A tryptophan on a β-strand was the landmark of this site on an Ig-like C2-type domain of human sialoadhesin. The binder was an antibody Fv.

Target sequence: EGVRVILAPEAAVPEGAPITVTCADPAAHAPTLYTWYHNGRWLQEGPAASLSFLVATRAHAGAYSCQAQDAQGTRSSRPAALQ

Starting Fv: VH: EVQLVESGGGLVQPGGSLRLSCAASGFTLSDDQMNWVRQAPGKGLEWVGEIDNTFIPGTTHYAESVKGRFTISRDDSKNSLYLQMNSLKTEDTAVYYCARTAKSEGGGRRRRTGFDPWGQGTTVTVSS VL: DIVMTQTPLSLSVTPGQPASISCKSSQSLTTGNGYTYLNWVLQKPGQSPQRLIYEVSNRDSGVPDRFSGSGSGTDFTLKISRVEAEDVGVYYCMQSFGKYTFGQGTKLEIK

Predicted complex (target, then binder):
Amino acid sequence: EGVRVILAPEAAVPEGAPITVTCADPAAHAPTLYTWYHNGRWLQEGPAASLSFLVATRAHAGAYSCQAQDAQGTRSSRPAALQ
Amino acid sequence: EVQLVESGGGLVQPGGSLRLSCAASGFTLSDDQMNWVRQAPGKGLEWVGEIDNTFIPGTTHYAESVKGRFTISRDDSKNSLYLQMNSLKTEDTAVYYCARTAKSEGGGRRRRTGFDPWGQGTTVTVSS
Amino acid sequence: DIVMTQTPLSLSVTPGQPASISCKSSQSLTTGNGYTYLNWVLQKPGQSPQRLIYEVSNRDSGVPDRFSGSGSGTDFTLKISRVEAEDVGVYYCMQSFGKYTFGQGTKLEIK
Repeated sequence: EGVRVILAPEAAVPEGAPITVTCADPAAHAPTLYTWYHNGRWLQEGPAASLSFLVATRAHAGAYSCQAQDAQGTRSSRPAALQ
Repeated sequence: EVQLVESGGGLVQPGGSLRLSCAASGFTLSDDQMNWVRQAPGKGLEWVGEIDNTFIPGTTHYAESVKGRFTISRDDSKNSLYLQMNSLKTEDTAVYYCARTAKSEGGGRRRRTGFDPWGQGTTVTVSS
Repeated sequence: DIVMTQTPLSLSVTPGQPASISCKSSQSLTTGNGYTYLNWVLQKPGQSPQRLIYEVSNRDSGVPDRFSGSGSGTDFTLKISRVEAEDVGVYYCMQSFGKYTFGQGTKLEIK
């Protein structure tokens, strides 16, 4: 299996709680560049495998996916829904 | 015209705290990723941390040397960026710059290309 | 972290002569999408840093064409074809692939 988006502590969290969205790539080797999408739209890129939200809001809800890029190529995740 | 102006620097003893401010004009600060970069006397440039613009309040990331001690925040109503520095060490002595992440666009993607603009800097001195 | 190594660290140049600065990264800065995350910064005496060149070879607005950047992967070069007095300062390469890191800086002086 390939790259996956992992939602911590779980996929449904109350407003105000912390949440972490992680692009898990078991084949990752440095350097890796991560590109993030929210509801199918480009969100950001950078070296961090995780997006951390200290205070969850309704705006954070939706489908997250990521791409991991390294010298060997690009690997993409399926979307994972946050509620 | 786009400008960044830092303030709040000064002399502080080791273990102390200081809060730096960065006022933005000519653009909406919350539309861009923002950074703090420092330069110790006679030394090179060192990135301190960033705050992303993906969601409010934004996701922050820090250099390992300051993680757990420094906190970046912003106040959209004042169009201002802040750096709260706690547990200061003599090694934190530097000129501190705020800087906007510069980006190239294409195909619905935005690539990071350094910083533009930079502020004029504010000096923090940590000594006994 | 990606280590950026500049050579030389100091350069003294007669006006009108060329200057060349090398920058090497500990990891490739070129991604599978073909973009290279290498940029150059100039800090003139008493001033804040300013971006000079982005994505290896693109000059920022107002930068004279006597400045040129080249390279790929891990090896990069900044050249000034004819150094002028206004070019004095410290030149840094920096990578924007990962958590930002800078080279040590190259101080350019007029002989």

Every structure and binding outcome here came from computation, not experiment. H: and L: mark the binder's heavy and light chains, each numbered sequentially, and unprefixed residues belong to the target. Each design was made from, and compared with, the best so far, called the reference.

In the first reference, H:Arg110 of CDR-H3 lay against that tryptophan, Trp42, and H:Arg109 formed a salt bridge with Glu45. H:Phe55 of CDR-H2 sat among His38, Leu43, Phe53, Ala59 and His60, while the light chain covered Pro31 through Leu33.

The first design carried H:R112K in CDR-H3, where the arginine had grazed Glu45, Gly46 and Pro47. As modeled, the mutation appeared to leave binding unaffected, and it was not kept. The lysine found no lasting contact, but swapping one positive residue for another at so loose a contact probably cost little.

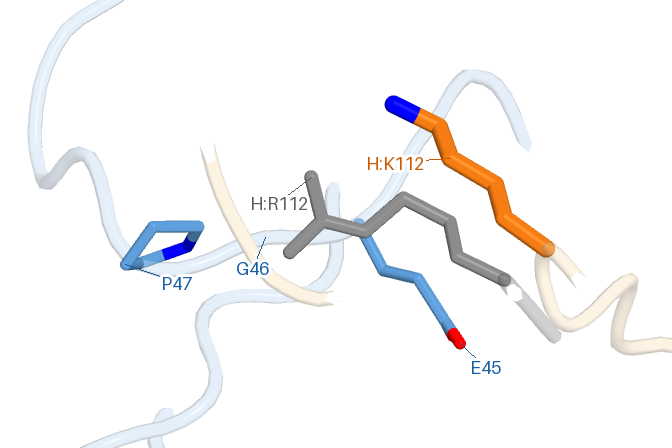
H:R112K beside Glu45, Gly46 and Pro47, with the old side chain gray, the new one orange and target residues blue. Only one of the repeated predictions is pictured each time, with dashes for its possible hydrogen bonds; the discussion ignores those that don't recur across predictions.

The next design combined H:D52Q, H:R109F and L:N33R. H:Asp52 had hydrogen-bonded to Gln44, H:Arg109 had paired with Glu45, and L:Asn33 had brushed Gln69. With these mutations present, the predicted hold on the target stayed about level, and the reference stood. H:Gln52 only skimmed Gln44, L:Arg33 skimmed Gln67 and Thr74, and H:Phe109 rested on the target's Tyr37. Aromatic packing may have offset the lost polar bonds.

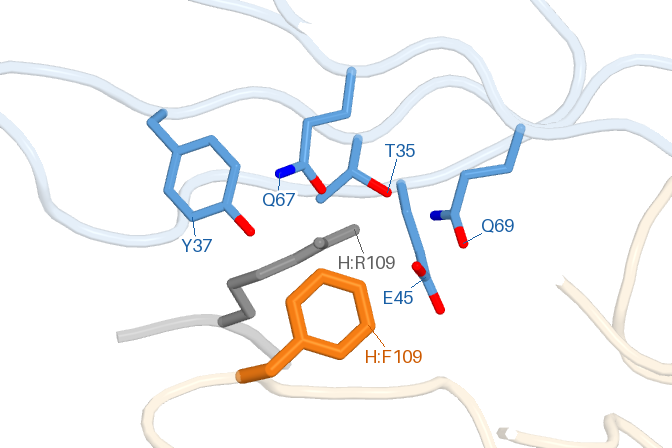
H:R109F near the target's Tyr37, Glu45 and Gln67, with the old binder laid onto the new pose.

In CDR-L3, L:K99Y replaced a lysine that had only just reached Pro47. This binder was expected to bind more avidly, and it became the reference. The tyrosine settled against Pro47, the pose shifted, and H:Phe55 left His38. An aromatic face stacks well on a proline ring, which plausibly explains the gain.

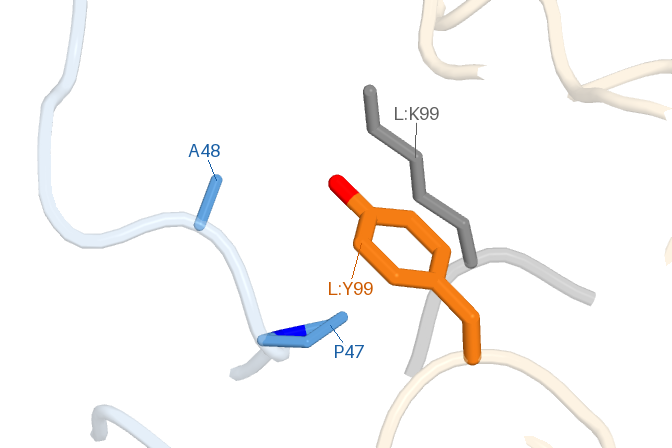
L:K99Y beside Pro47 and Ala48.

In the same loop, L:F97W enlarged a ring that lay on Thr32, Leu33 and Gln69. Introduced into the reference, it produced a loss in predicted binding and was dropped. The tryptophan kept those partners and added Pro31 and Asp70, so the contacts alone did not explain the loss.

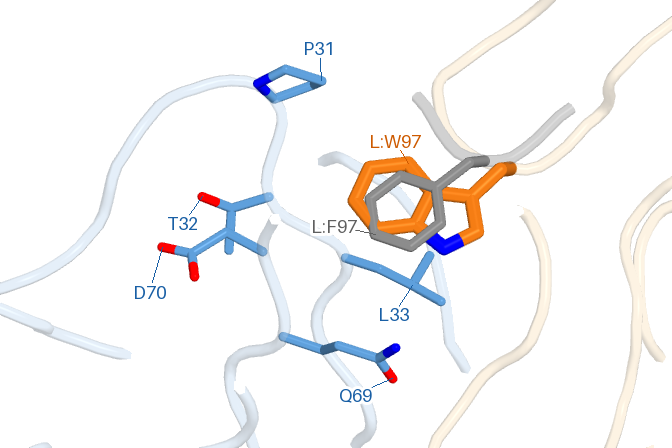
L:F97W among Pro31, Thr32, Leu33, Gln69 and Asp70.

H:F55L, H:R111Q and L:Y37D came together. H:Phe55 had rested on Phe53, H:Arg111 had grazed Glu45, and L:Tyr37 of CDR-L1 had lain against Leu33 and Glu45, hydrogen-bonding to the latter. With these mutations, computed affinity fell sharply, and the reference stayed. The binder could not be placed reliably. An aspartate near Glu45 may have been repelled, but no single mutation could be blamed.

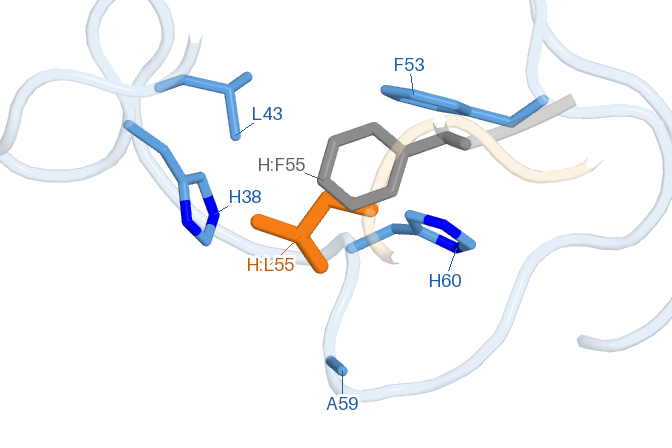
H:F55L with His38, Leu43, Phe53, Ala59 and His60.

Another design joined H:R110Y, L:Y37M and L:Y99L, changing the residues that met Trp42, the Leu33 and Glu45 pair, and Pro47, respectively. Predicted binding afterward was greatly reduced, and the design was set aside. No trustworthy pose emerged. Methionine cannot reproduce the tyrosine's hydrogen bond to Glu45, one possible cause among several.

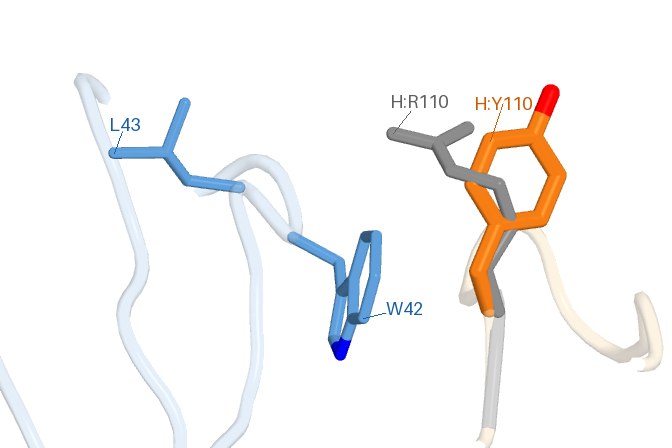
H:R110Y near Trp42 and Leu43, with the variant laid onto the reference pose.

The light chain then received L:T31Y, L:N33H and L:G98V. L:Thr31 had leaned on Gln69, L:Asn33 had brushed Gln67, and L:Gly98 had skimmed Pro31 and Pro47. In the model, the trio appeared to impair binding severely, and none was kept. The pose was too uncertain to read. All three side chains grew, so crowding was a reasonable suspicion.

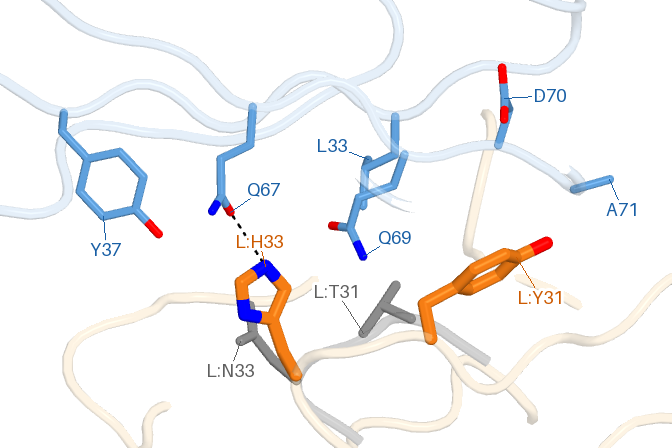
L:T31Y and L:N33H near Leu33, Gln67, Gln69 and Asp70.

In CDR-H2, H:P57S changed a proline that had no stable contact with the target. With serine present, the predicted hold tightened, and this design became the reference. H:Ser57 hydrogen-bonded to the backbone of Ser52 and Leu54 and nestled against Leu54. In the shifted pose, H:Gln33 bonded to Gln44 and H:Phe55 reached His38 and Ala59, while H:Arg109 lost a contact with Trp42. The gain may have come from the new bonds, from freeing the loop of proline's rigidity, or both.

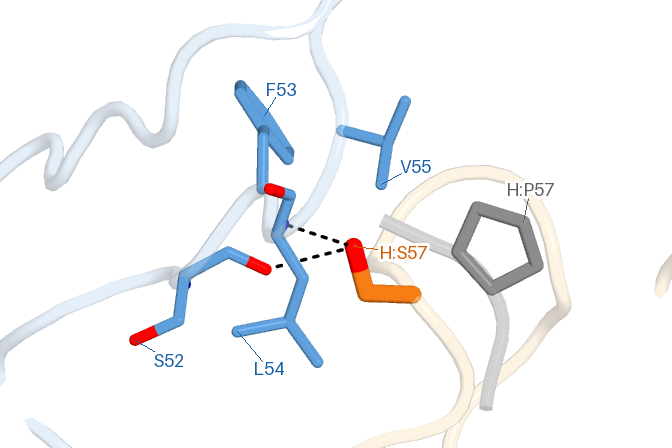
H:P57S beside Ser52 through Val55, with the old binder laid onto the new pose.

L:Y99F removed the hydroxyl from the ring resting on Pro47. The binder was expected to bind about as avidly as the reference, which kept its tyrosine. Phenylalanine still covered Pro47, suggesting that the ring mattered more than the hydroxyl. Elsewhere, H:Thr59 took over the Ser52 backbone bond from H:Ser57.

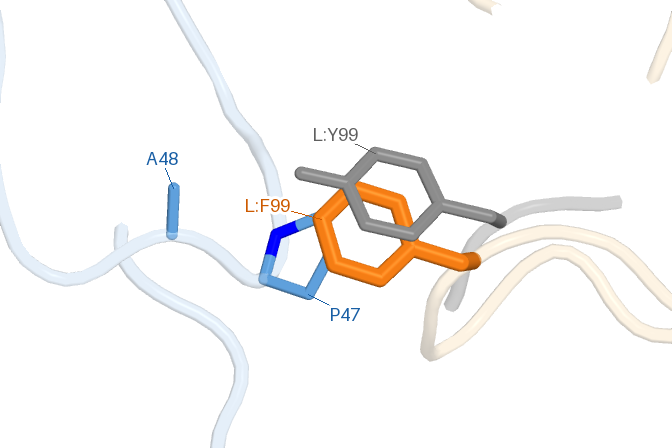
L:Y99F beside Pro47 and Ala48.

H:S57G, H:R110G and L:Y99L altered the serine bonded to Ser52 and Leu54, the arginine that held Trp42 by packing and a backbone hydrogen bond, and the tyrosine on Pro47. Together they produced a loss in computed binding and were discarded. H:Gly57 had no firm contact, H:Gly110 merely grazed Trp42 and Glu45, and L:Leu99 stayed on Pro47. Bonds to Gln44 and Gln67 also vanished, so the cost may have been spread widely.

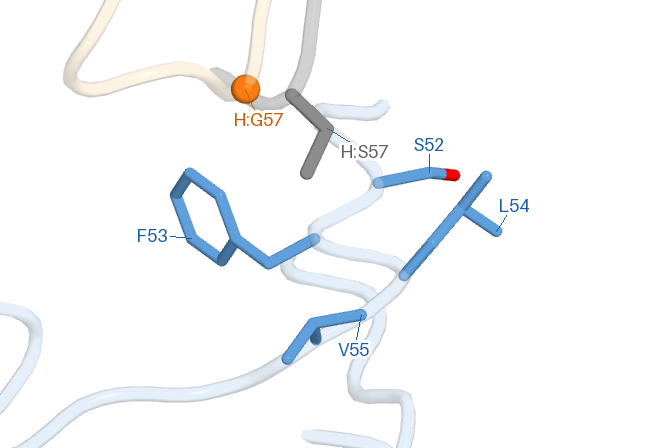
H:S57G beside Ser52, Phe53, Leu54 and Val55.

H:R111N changed a CDR-H3 arginine at the fringe of Glu45. With it, predicted affinity stayed about where it was, and so did the reference. The asparagine was equally peripheral, while H:Arg112 gained a salt bridge to Glu45, perhaps making up for the removed charge.

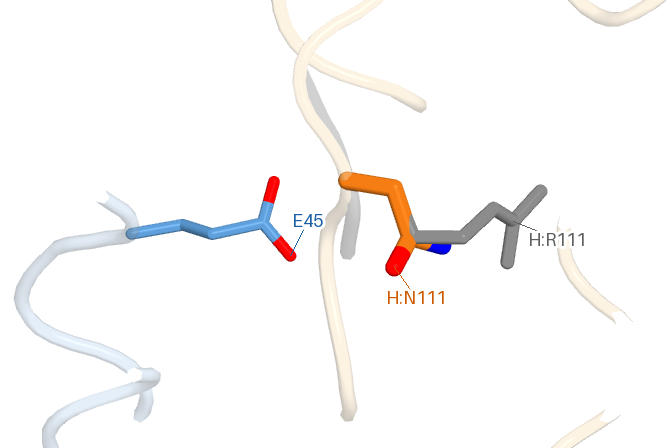
H:R111N near Glu45.

H:S57M replaced the serine bonded to the backbone of Ser52 and Leu54. Modeled binding afterward was essentially unchanged, and serine was retained. Methionine gave up those bonds and lay on Val55, while H:Asn53 bonded to the Leu43 backbone and H:Arg112 engaged Glu45. The serine's bonds were apparently replaceable when other contacts compensated.

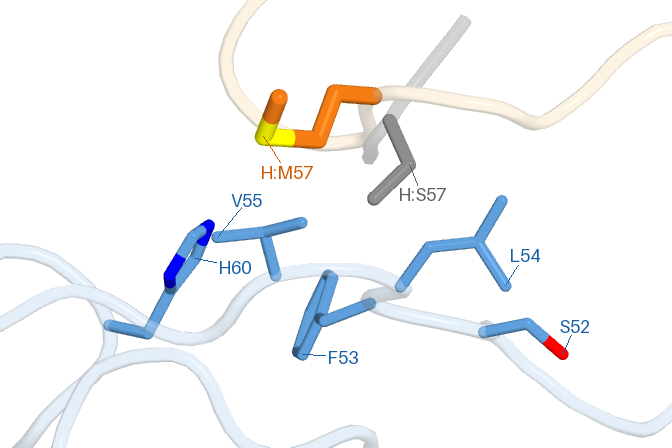
H:S57M near Ser52 through Val55 and His60.

H:D52L, H:I56L and L:G32P formed the next design. In CDR-H2, H:Asp52 by now only brushed Gln44, and H:Ile56 lay on Leu43, Gln44 and Leu51. In CDR-L1, L:Gly32 shared a backbone hydrogen bond with Asp70. As modeled, the set appeared to enhance binding, and all three entered the reference. H:Leu52 pressed against Gln44, H:Leu56 added Phe53, and L:Pro32 traded the Asp70 bond for contact with Gly73. H:Arg112 also formed a salt bridge with Glu45. Better nonpolar coverage of the strands was a likely contributor, though no mutation was tested alone.

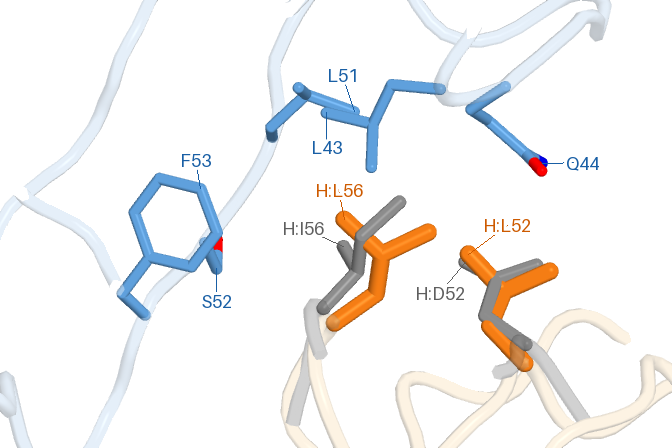
H:I56L and H:D52L with Leu43, Gln44, Leu51 and Phe53.

H:S57D, L:Y37F and L:F97L followed. The serine had bonded to Ser52 and Leu54, the tyrosine had bonded to Glu45, and the phenylalanine had spanned Pro31 through Leu33. With these present, the predicted hold loosened, and the reference stood. H:Asp57 kept the bond to Leu54 but not to Ser52, and both light-chain replacements touched only Leu33. CDR-H3 also lost contacts with Trp42. The missing hydroxyl and the smaller side chain at L:97 could each have contributed.

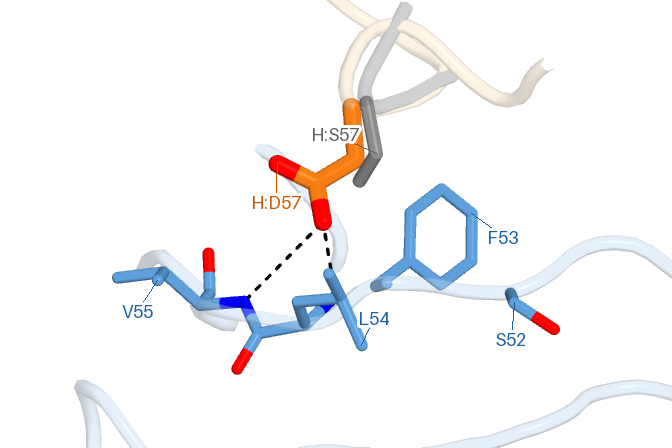
H:S57D beside Ser52 through Val55.

L:Y99L was then made alone, at the tyrosine covering Pro47. This binder was expected to bind less avidly than the reference and was not kept. Leucine still met Pro47, although L:Ile2 slipped off Pro31. Since phenylalanine had been tolerated, the position seemed to prefer a flat aromatic ring over mere hydrophobicity.

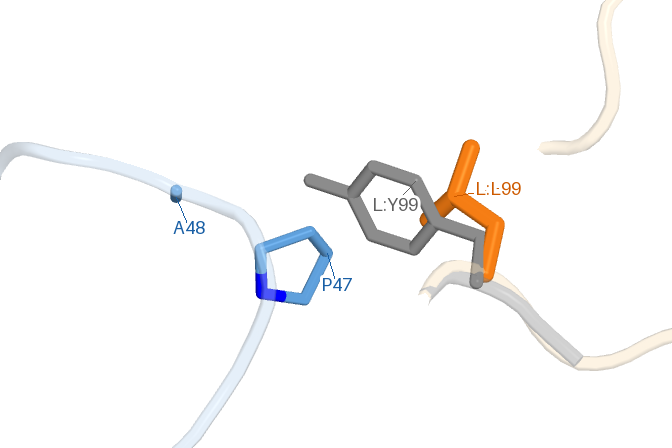
L:Y99L beside Pro47 and Ala48.

H:S57W put a tryptophan where serine had bonded to the target backbone and touched Phe53 and Leu54. Introduced into the reference, it lowered computed binding and was rejected. The indole lay instead on Val55, Thr57 and His60, and H:Phe55 lost Phe53 while regaining His38. Unlike flexible methionine, the rigid ring may have been too bulky to fit without disturbing its neighbors.

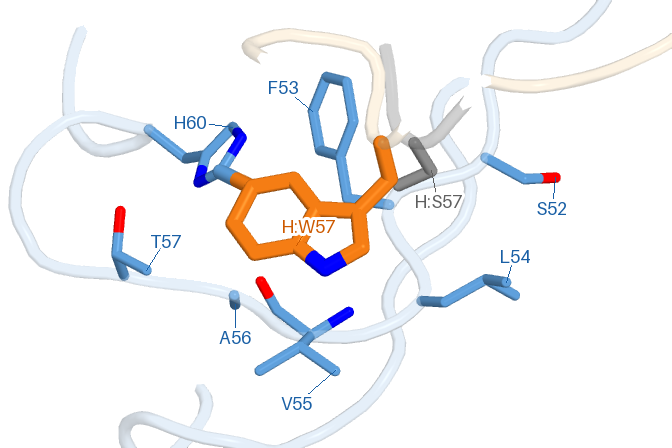
H:S57W near Ser52 through Thr57 and His60.

H:Q33R, H:S57G and L:Y99K changed a CDR-H1 glutamine that grazed Gln44, the backbone-bonding serine and the tyrosine on Pro47. With them, predicted affinity fell steeply, and the reference remained. H:Arg33 bonded to Gln44 and the Glu45 backbone, and L:Lys99 still touched Pro47, but H:Gly57 only skimmed Ser52 through Leu54. H:Phe55 left Phe53, and the contacts on Trp42 were rearranged. The new bonds apparently could not repay the loss of both the serine and the ring.

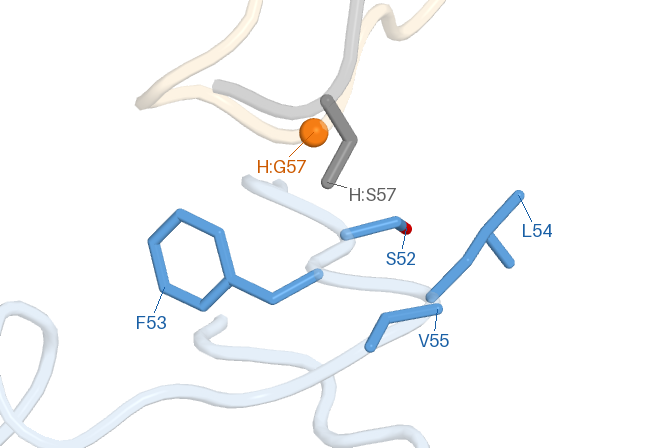
H:S57G with Ser52 through Val55.

H:S57Y, L:P32S and L:F97Y altered the serine bonded to Ser52 and Leu54, the proline on Gly73 and the ring over Pro31 through Leu33. Predicted binding afterward was reduced, and the mutations were not kept. H:Tyr57 lay on Leu54 and Val55 without the backbone bonds. L:Ser32 gained hydrogen bonds to Thr74, and L:Tyr97 bonded to the Pro31 backbone but left Thr32. A large ring at H:57 may again have been costly, though its effect was not isolated.

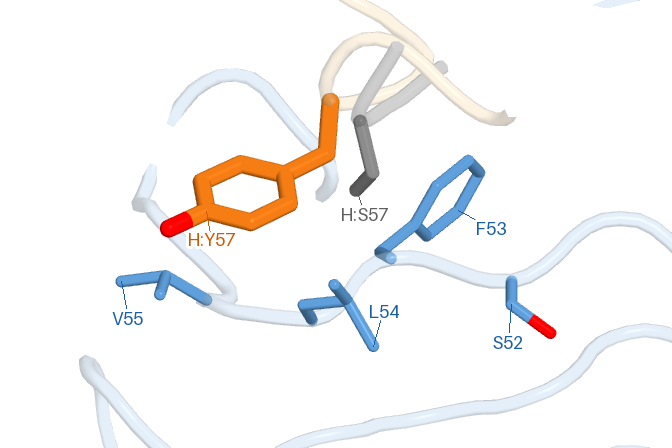
H:S57Y beside Ser52, Phe53, Leu54 and Val55.

The best design overall carried H:D52L, H:I56L, H:P57S, L:G32P and L:K99Y. It was predicted to bind far better than the starting Fv, with moderate confidence in the modeled interface.

Final Fv: VH: EVQLVESGGGLVQPGGSLRLSCAASGFTLSDDQMNWVRQAPGKGLEWVGEILNTFLSGTTHYAESVKGRFTISRDDSKNSLYLQMNSLKTEDTAVYYCARTAKSEGGGRRRRTGFDPWGQGTTVTVSS VL: DIVMTQTPLSLSVTPGQPASISCKSSQSLTTPNGYTYLNWVLQKPGQSPQRLIYEVSNRDSGVPDRFSGSGSGTDFTLKISRVEAEDVGVYYCMQSFGYYTFGQGTKLEIK

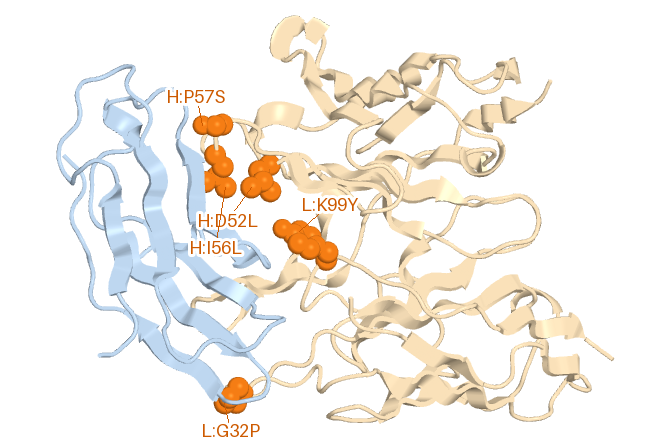
The whole final complex, with the target pale blue, the binder pale orange and side chains that differ from the start as orange spheres.

In CDR-H2, the predictions favored a nonpolar surface, with H:Leu52, H:Phe55 and H:Leu56 covering Leu43, Gln44, Leu51 and Phe53. Beside them, H:57 suited a serine able to bond to the backbone of Ser52 and Leu54, although methionine did about as well. CDR-H3 held Trp42 through H:Lys103 and H:Arg110 and offered Glu45 a positive charge, while single changes at H:111 and H:112 were tolerated.

On the light chain, the favored arrangement had three aromatic rings: tyrosine or phenylalanine at L:99 on Pro47, phenylalanine at L:97 over Pro31 through Leu33, and L:Tyr37 bonded to Glu45. The case for L:Tyr37, H:Phe55, H:Arg110 and the two CDR-H2 leucines was less direct, because they were changed only in combinations. The predictions argued against proline or tryptophan at H:57, tryptophan at L:97, and leucine or lysine at L:99.